# Reshaping a minibinder's interface with TsaE

The target is the tRNA threonylcarbamoyladenosine biosynthesis protein TsaE from Thermotogaceae.

Target sequence: MRRVFGCLDRKAFAKFAEVFADLLEPGVVVLLAGELGSGKTSFVKHCASRLGLDPAQVRSPTFSLVNVYEGKIKVYHIDLYRIDTDVELLMELEEILERGDGVVFVEWADRIGSFWTGEEIKITFDFCENGRIVSVEVQNERLLSELSKRWSRVAQI

Starting minibinder: SKEDEKGGPRARKKRLLRMHAILNGFLVNLIQLNIDHTRRQLAEAEASGPDAGGREERIRRLKDQIRKLEALKARREAARDRYRREAAAV

Folding the sequences together gives this model.
């Protein structure tokens, strides 16, 4: 099921990320899709404050493939933009993820082909006149309904 | 019923097993793209002219890299399938 939120200006975008982050639990995988500069890393940065992380720690993992942040829950931040990597880095990623017990954010997941099971939360970022359109898709209708309910309360302020 | 418990230990266990299945599926796809890229490099090296220095060593390294990537992929496929079965059993 899919819901569109927006057009969200910079302040509303940050607030939406915070509302979304309050619903995250260990074992949740979030796929972030959108053009370069569309808000993927910024979204993770805004979520980070609610997850007990310093937002300044959040950086694009484009060159490292994965960053691991230690907050109230552990956060794995993966960037698939650069898919050409060596075997040793892939083995290191394997070990990190095999022990994973937290929330996973994956930027550029579409780079590895069509891989959507519906169990992941897919968030797509598009530009609009005064900000960003944020689309959220997941099979868990209860999660999407709770997100929409919480956002409606905040947005009316 | 226990099926209706939210956020309980059973629900958390199932969520984590599902996450591991998903992540191993991502790894399988990522490894396959790297295999494909390395095979293109190998084909280029095999088609290169009579550049004497280092050609055979480069070909050997690329073939060894593909073998390692295929072994890694097979392990991740097995892990993905195991986590899927374990999650279904919770």
């Amino acid at each position: 099921m899919r819901r569109v939120f927006g057009c969200l200006d910079r302040k509303a975008f940050a607030k939406f990320a915070e509302v979304f982050a309050d619903l995250l639990e260990p074992g949740v995988v979030v796929l972030l899709a959108g053009e370069l500069g569309s808000g993927k890393t910024s979204f993770v940065k805004h979520c980070a404050s609610r997850l007990g992380l310093d937002p300044a720690q959040v950086r694009s993992p484009t060159f490292s493939l994965v960053n691991v942040y230690e907050g109230k829950i552990k956060v794995y931040h993966i960037d698939l933009y650069r898919i050409d990597t060596d075997v040793e880095l892939l083995m290191e990623l394997e070990e990190i993820l095999e022990r994973g017990d937290g929330v996973v954010f994956v930027e550029w997941a579409d780079r590895i082909g069509s891989f959507w099971t519906g169990e992941e939360i897919k968030i797509t970022f598009d530009f609009c006149e005064n900000g960003r359109i944020v689309s959220v898709e997941v099979q868990n209708e209860r999660l999407l309904s709770e997100l929409s309910k919480r956002w409606s309360r905040v947005a009316q302020i | 019923s226990k099926e209706d418990e939210k956020g309980g230990p059973r629900a958390r266990k199932k969520r984590l097993l599902r996450m591991h299945a998903i992540l191993n599926g991502f790894l399988v796809n990522l490894i396959q793209l790297n295999i494909d890229h390395t095979r293109r490099q190998l084909a280029e090296a095999e088609a290169s002219g009579p550049d004497a220095g280092g050609r055979e060593e480069r070909i050997r390294r690329l073939k060894d890299q593909i073998r390692k990537l295929e072994a890694l992929k097979a392990r991740r496929e097995a892990a993905r399938d195991r986590y899927r079965r374990e999650a279904a059993a919770v």

All structures and outcomes here are computed, so each verdict reflects a prediction and not a measurement.

## The N-terminal loop and the second helix

The first step is G7H, at a binder loop glycine with no lasting target contact. The substitution is predicted to be neutral for affinity. H7 hydrogen bonds to target E25, but a bond from a presumably mobile loop may be worth little. The starting design remains the baseline, the design each step builds on and is compared with.

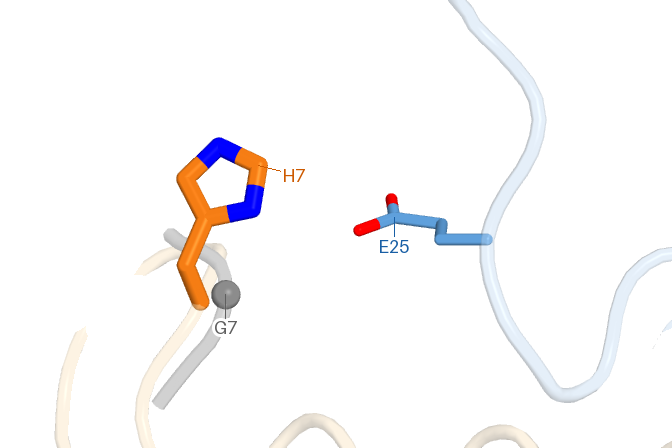
G7H beside target E25, with the old residue in gray, the new one in orange and the target in blue. In every panel, a dashed line is a polar contact in that particular model; some don't hold up in repeat predictions, and the text doesn't count them.

K6W replaces the neighboring lysine, which also has no steady partner. In this variant, the modelled interaction is preserved. W6 hydrogen bonds to target E25 and rests against L143, while binder R76 loses its salt bridge to target E98. These changes may cancel, and K6 stays.

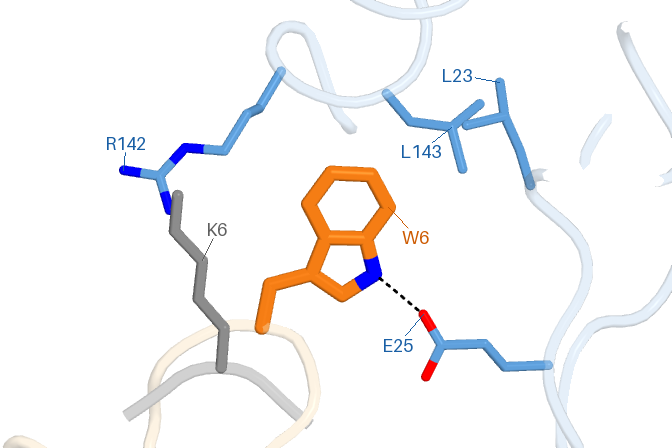
K6W with target L23, E25, R142 and L143.

On the binder's second helix, Q65R replaces a glutamine that only grazes target V87. The predicted outcome is no change in affinity. R65 forms a salt bridge with target D84 and a hydrogen bond to the T85 backbone, perhaps only repaying the cost of shedding water. The baseline is unchanged.

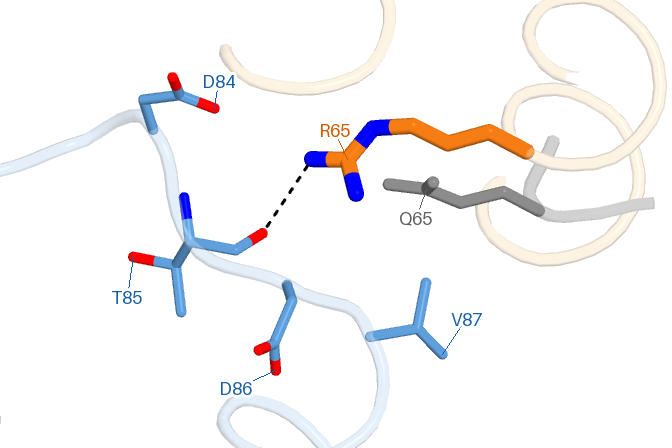
Q65R with target D84, T85, D86 and V87.

## The binding face of the first helix

I22Y/L33Q changes two nonpolar residues: binder I22 sits against target V29 and E120, and binder L33 against target I83 and I112. The prediction is a setback, and both are dropped. Y22 keeps the old partners and adds target F115 and T117, whereas Q33 merely brushes target R111 and I112. Binder N29 also loses its packing against I112. Poorer coverage there is a plausible cause, but neither replacement is tested alone.

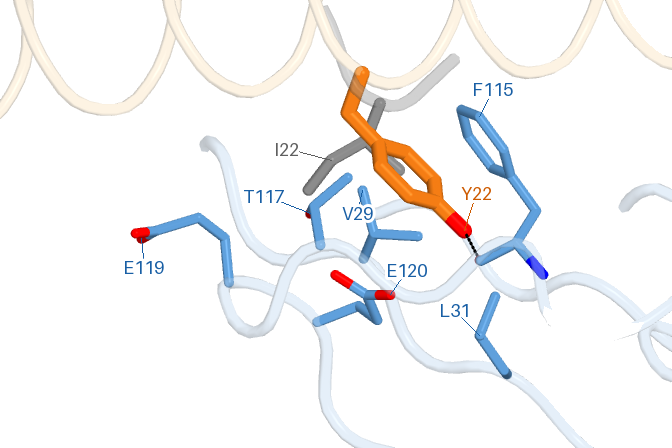
I22Y with target V29, L31, F115, T117, E119 and E120.

H37N shortens a residue that leans on target D84. The substitution is expected to leave affinity about the same. N37 hardly reaches D84, which suggests that this contact contributes little. The baseline keeps H37.

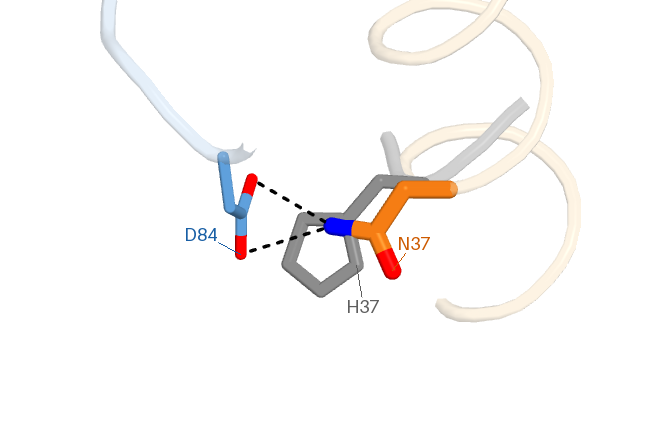
H37N beside target D84.

L23A trims a binder leucine that lies against target L97 and V104. In this variant, the computed interaction is greatly weakened. No reliable bound arrangement emerges, so there are no new contacts to interpret. Alanine is probably too short to cover these hydrophobic residues, and L23 stays.

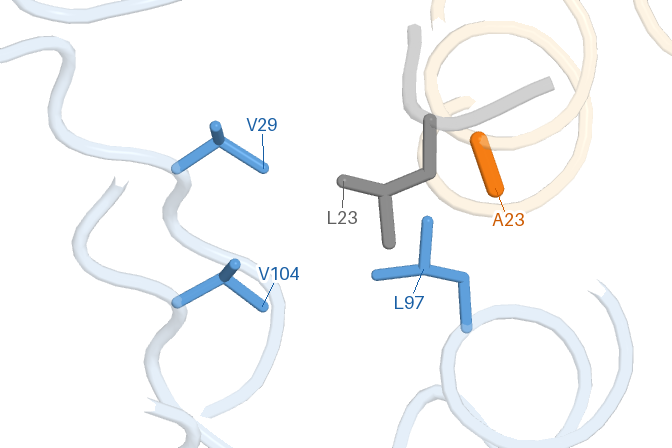
The L23A position with target V29, L97 and V104.

L30Y puts an aromatic ring where binder leucine touches target L90 and I112. The predicted outcome is a gain of affinity. Y30 keeps both partners, extends to target L65, L80 and R82, and hydrogen bonds to T85 and the R82 backbone. The ring likely fills space that leucine leaves open, with the hydroxyl suiting the polar groups beside it. L30Y enters the baseline.

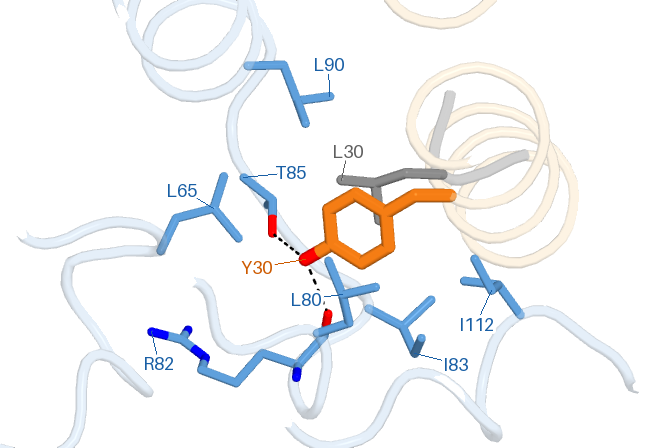
L30Y with target L65, L80, R82, I83, T85, L90 and I112.

## Around target L97 and E98

H20Y/Q65R changes both binder helices. H20 touches target E98 and G100 and hydrogen bonds to the backbones of L97 and G100, while Q65 skims target V87. The pair amounts to a predicted improvement, and both are carried forward.

Y20 lies along target L97, E98, R99 and G100, keeping the G100 backbone bond, and R65 bonds to the target T85 backbone. Binder N24 and R76 also gain contacts with target L97. Because Q65R alone is neutral on the starting design, the broader tyrosine ring is the likelier contributor, although H20Y is never isolated.

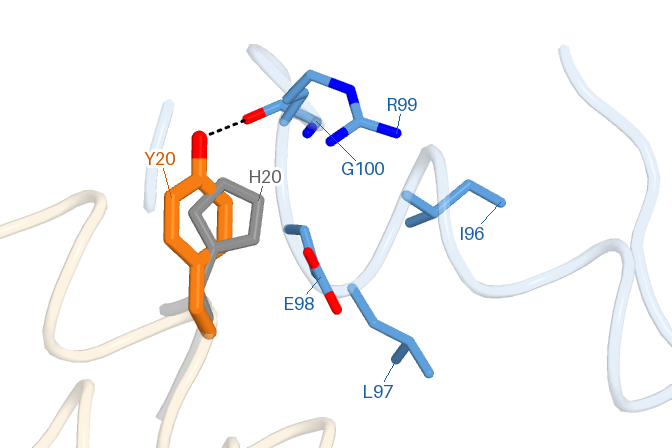
H20Y with target I96, L97, E98, R99 and G100.

R76L replaces a second-helix arginine that rests on target L97 and forms a salt bridge with E98. The substitution reduces predicted affinity. L76 touches target E94 instead, and binder Y20, N24 and L27 all lose contacts with L97. Arginine seems to match this acidic stretch while helping to seat its neighbors, and it stays.

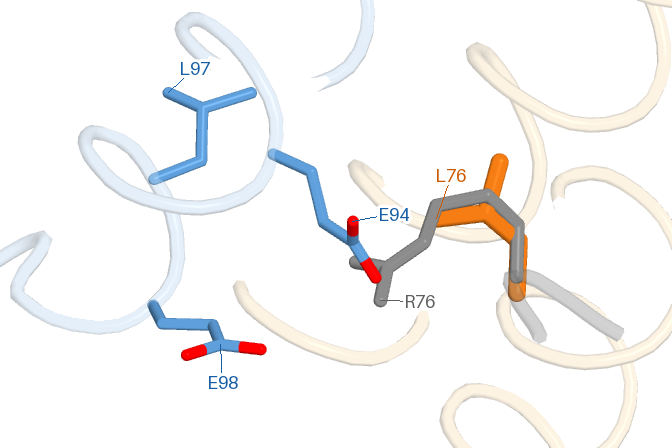
R76L with target E94, L97 and E98.

Y20L/H37Q exchanges the tyrosine spanning target L97 to G100 and the histidine that now touches target I83 and D84. In this variant, the modelled interaction is much weaker, and neither replacement is kept. The binder cannot be placed with confidence. Since H37N is tolerated, suspicion falls on the lost ring at position 20, but this step cannot separate the two.

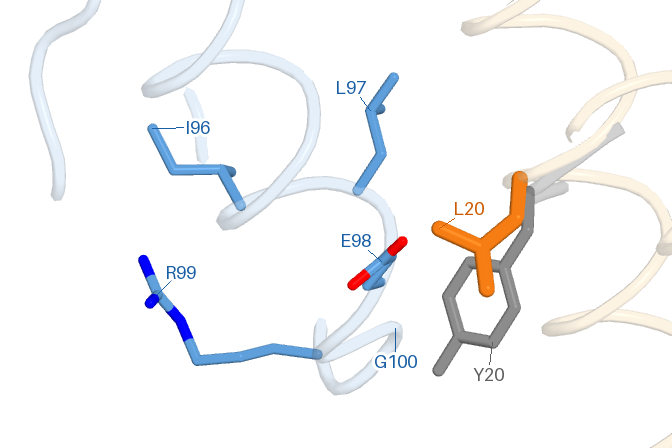
The Y20L position with target I96, L97, E98, R99 and G100.

## The target's loops, strand and acidic patch

R12H alters a first-helix arginine that contacts target P26 and pairs with the charge of D101. The prediction is no change in affinity. H12 still touches P26 and hydrogen bonds to D101, apparently an adequate substitute for the salt bridge. The baseline retains R12.

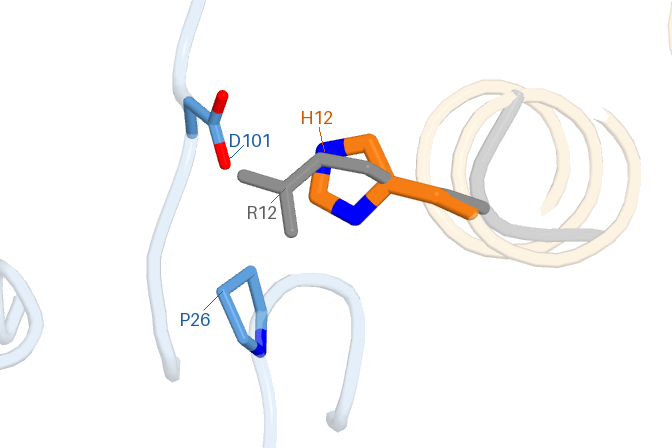
R12H with target P26 and D101.

I22E puts an acid where binder isoleucine meets target V29, on a strand, and E120, on a loop. The computed result is a large setback, with no trustworthy model of the complex. A carboxylate would probably be costly to bury against V29 and be repelled by target E119 and E120. I22 stays.

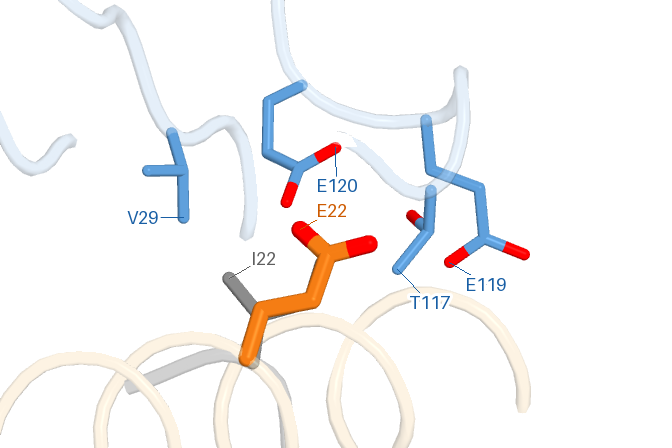
I22E, laid onto the earlier design's pose, with target V29, T117, E119 and E120.

Y83S removes a second-helix ring that rests on target E98. The substitution is neutral for predicted affinity. S83 has no stable target contact, but binder R82 picks up a salt bridge to E98, which may compensate. The baseline keeps Y83.

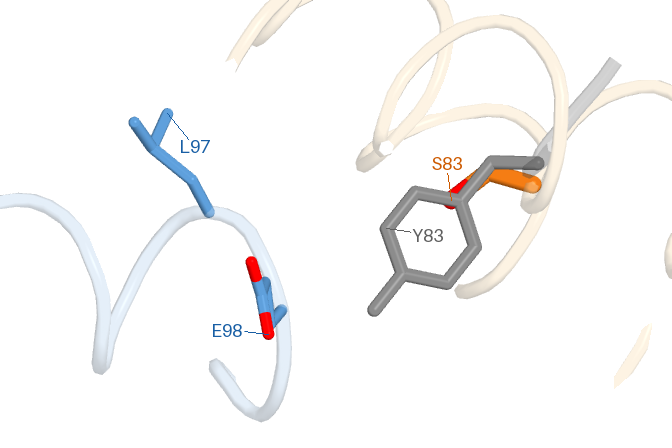
Y83S with target L97 and E98.

K6R returns to the binder's loop, where lysine now just brushes target E25. In this variant, the predicted interaction is preserved. R6 sits near the like charge of target R142 without evident cost, perhaps because the loop can move. The replacement is not adopted.

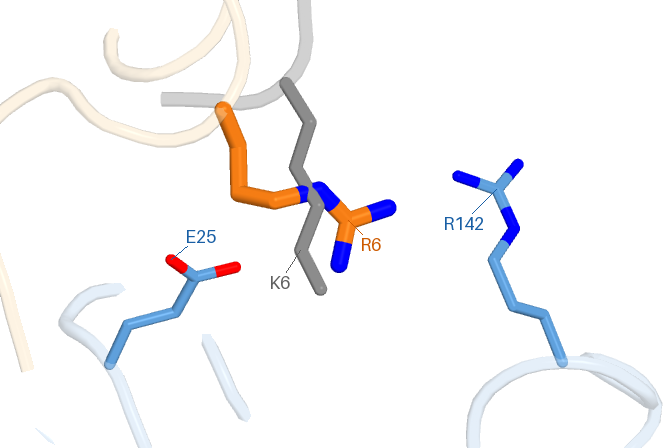
K6R with target E25 and R142.

## The patch around target I112

F26I/Y30W changes two aromatic residues of the binder. F26 touches target L31 and I112. Y30 lies among target L65, L80, R82, T85, L90 and I112, bonding to T85 and the R82 backbone. Overall, the prediction is a neutral change, and the baseline stands. I26 contacts only I112. W30 keeps most of the tyrosine's packing and bonds to the L80 and R82 backbones, but loses the T85 hydrogen bond. The two replacements could each be harmless, or they could offset one another.

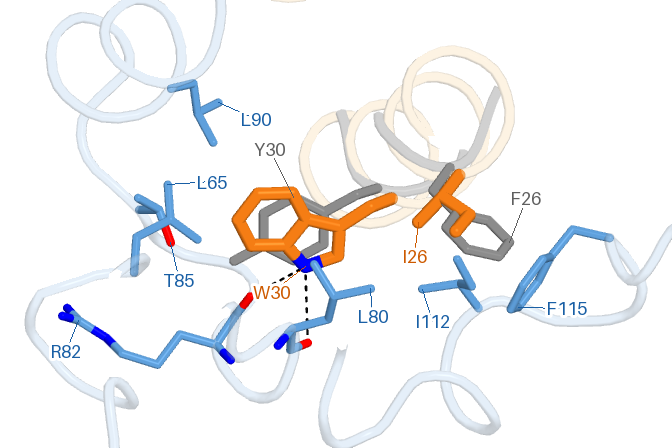
F26I/Y30W with target L65, L80, R82, T85, L90, I112 and F115.

F26I alone removes the same ring from target L31 and I112 while leaving binder Y30 in place. The substitution enhances predicted affinity and is kept. I26 settles against target I112 and F115. The smaller branched side chain may fit more comfortably, though the contacts alone do not explain the gain. The comparison also implies that Y30W cancels this benefit in the previous step.

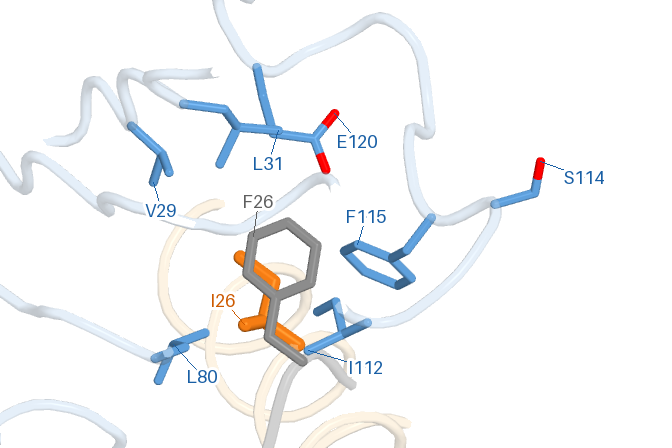
F26I with target V29, L31, L80, I112, S114, F115 and E120.

## The whole interface

The best design carries H20Y/F26I/L30Y/Q65R. It is predicted to bind far better than the starting design, and its interface is modelled with confidence.

Final sequence: SKEDEKGGPRARKKRLLRMYAILNGILVNYIQLNIDHTRRQLAEAEASGPDAGGREERIRRLKDRIRKLEALKARREAARDRYRREAAAV

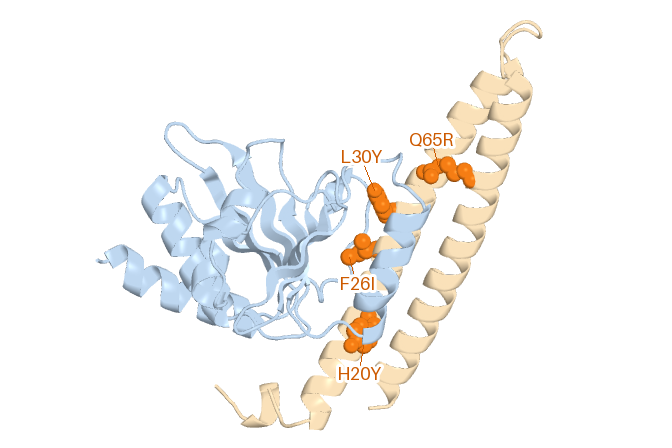
The final complex, with the target in pale blue, the binder in pale orange and the side chains that differ from the start as orange spheres.

The predictions favor a hydrophobic stripe along the binder's first helix: I22 against target V29, L23 against target L97 and V104, and isoleucine in preference to phenylalanine at 26, against target I112 and F115. Tyrosines flank this stripe and combine packing with hydrogen bonds. Y30 reaches target R82 and T85, while Y20, whose benefit is seen only together with R65, covers target L97 to G100. On the second helix, the predictions favor a long, positively charged side chain at 76, facing target E94 and E98.

Binder positions 6, 7, 12, 37 and 83 tolerate the single replacements tried, and extra polar contacts at the edges bring no predicted gain on their own. The changes to avoid are shrinking L23 to alanine, placing an acid at 22, and trading R76 for leucine, along with the pairs I22Y/L33Q and Y20L/H37Q. At position 30, the predictions favor tyrosine over both the smaller leucine and, alongside I26, the larger tryptophan.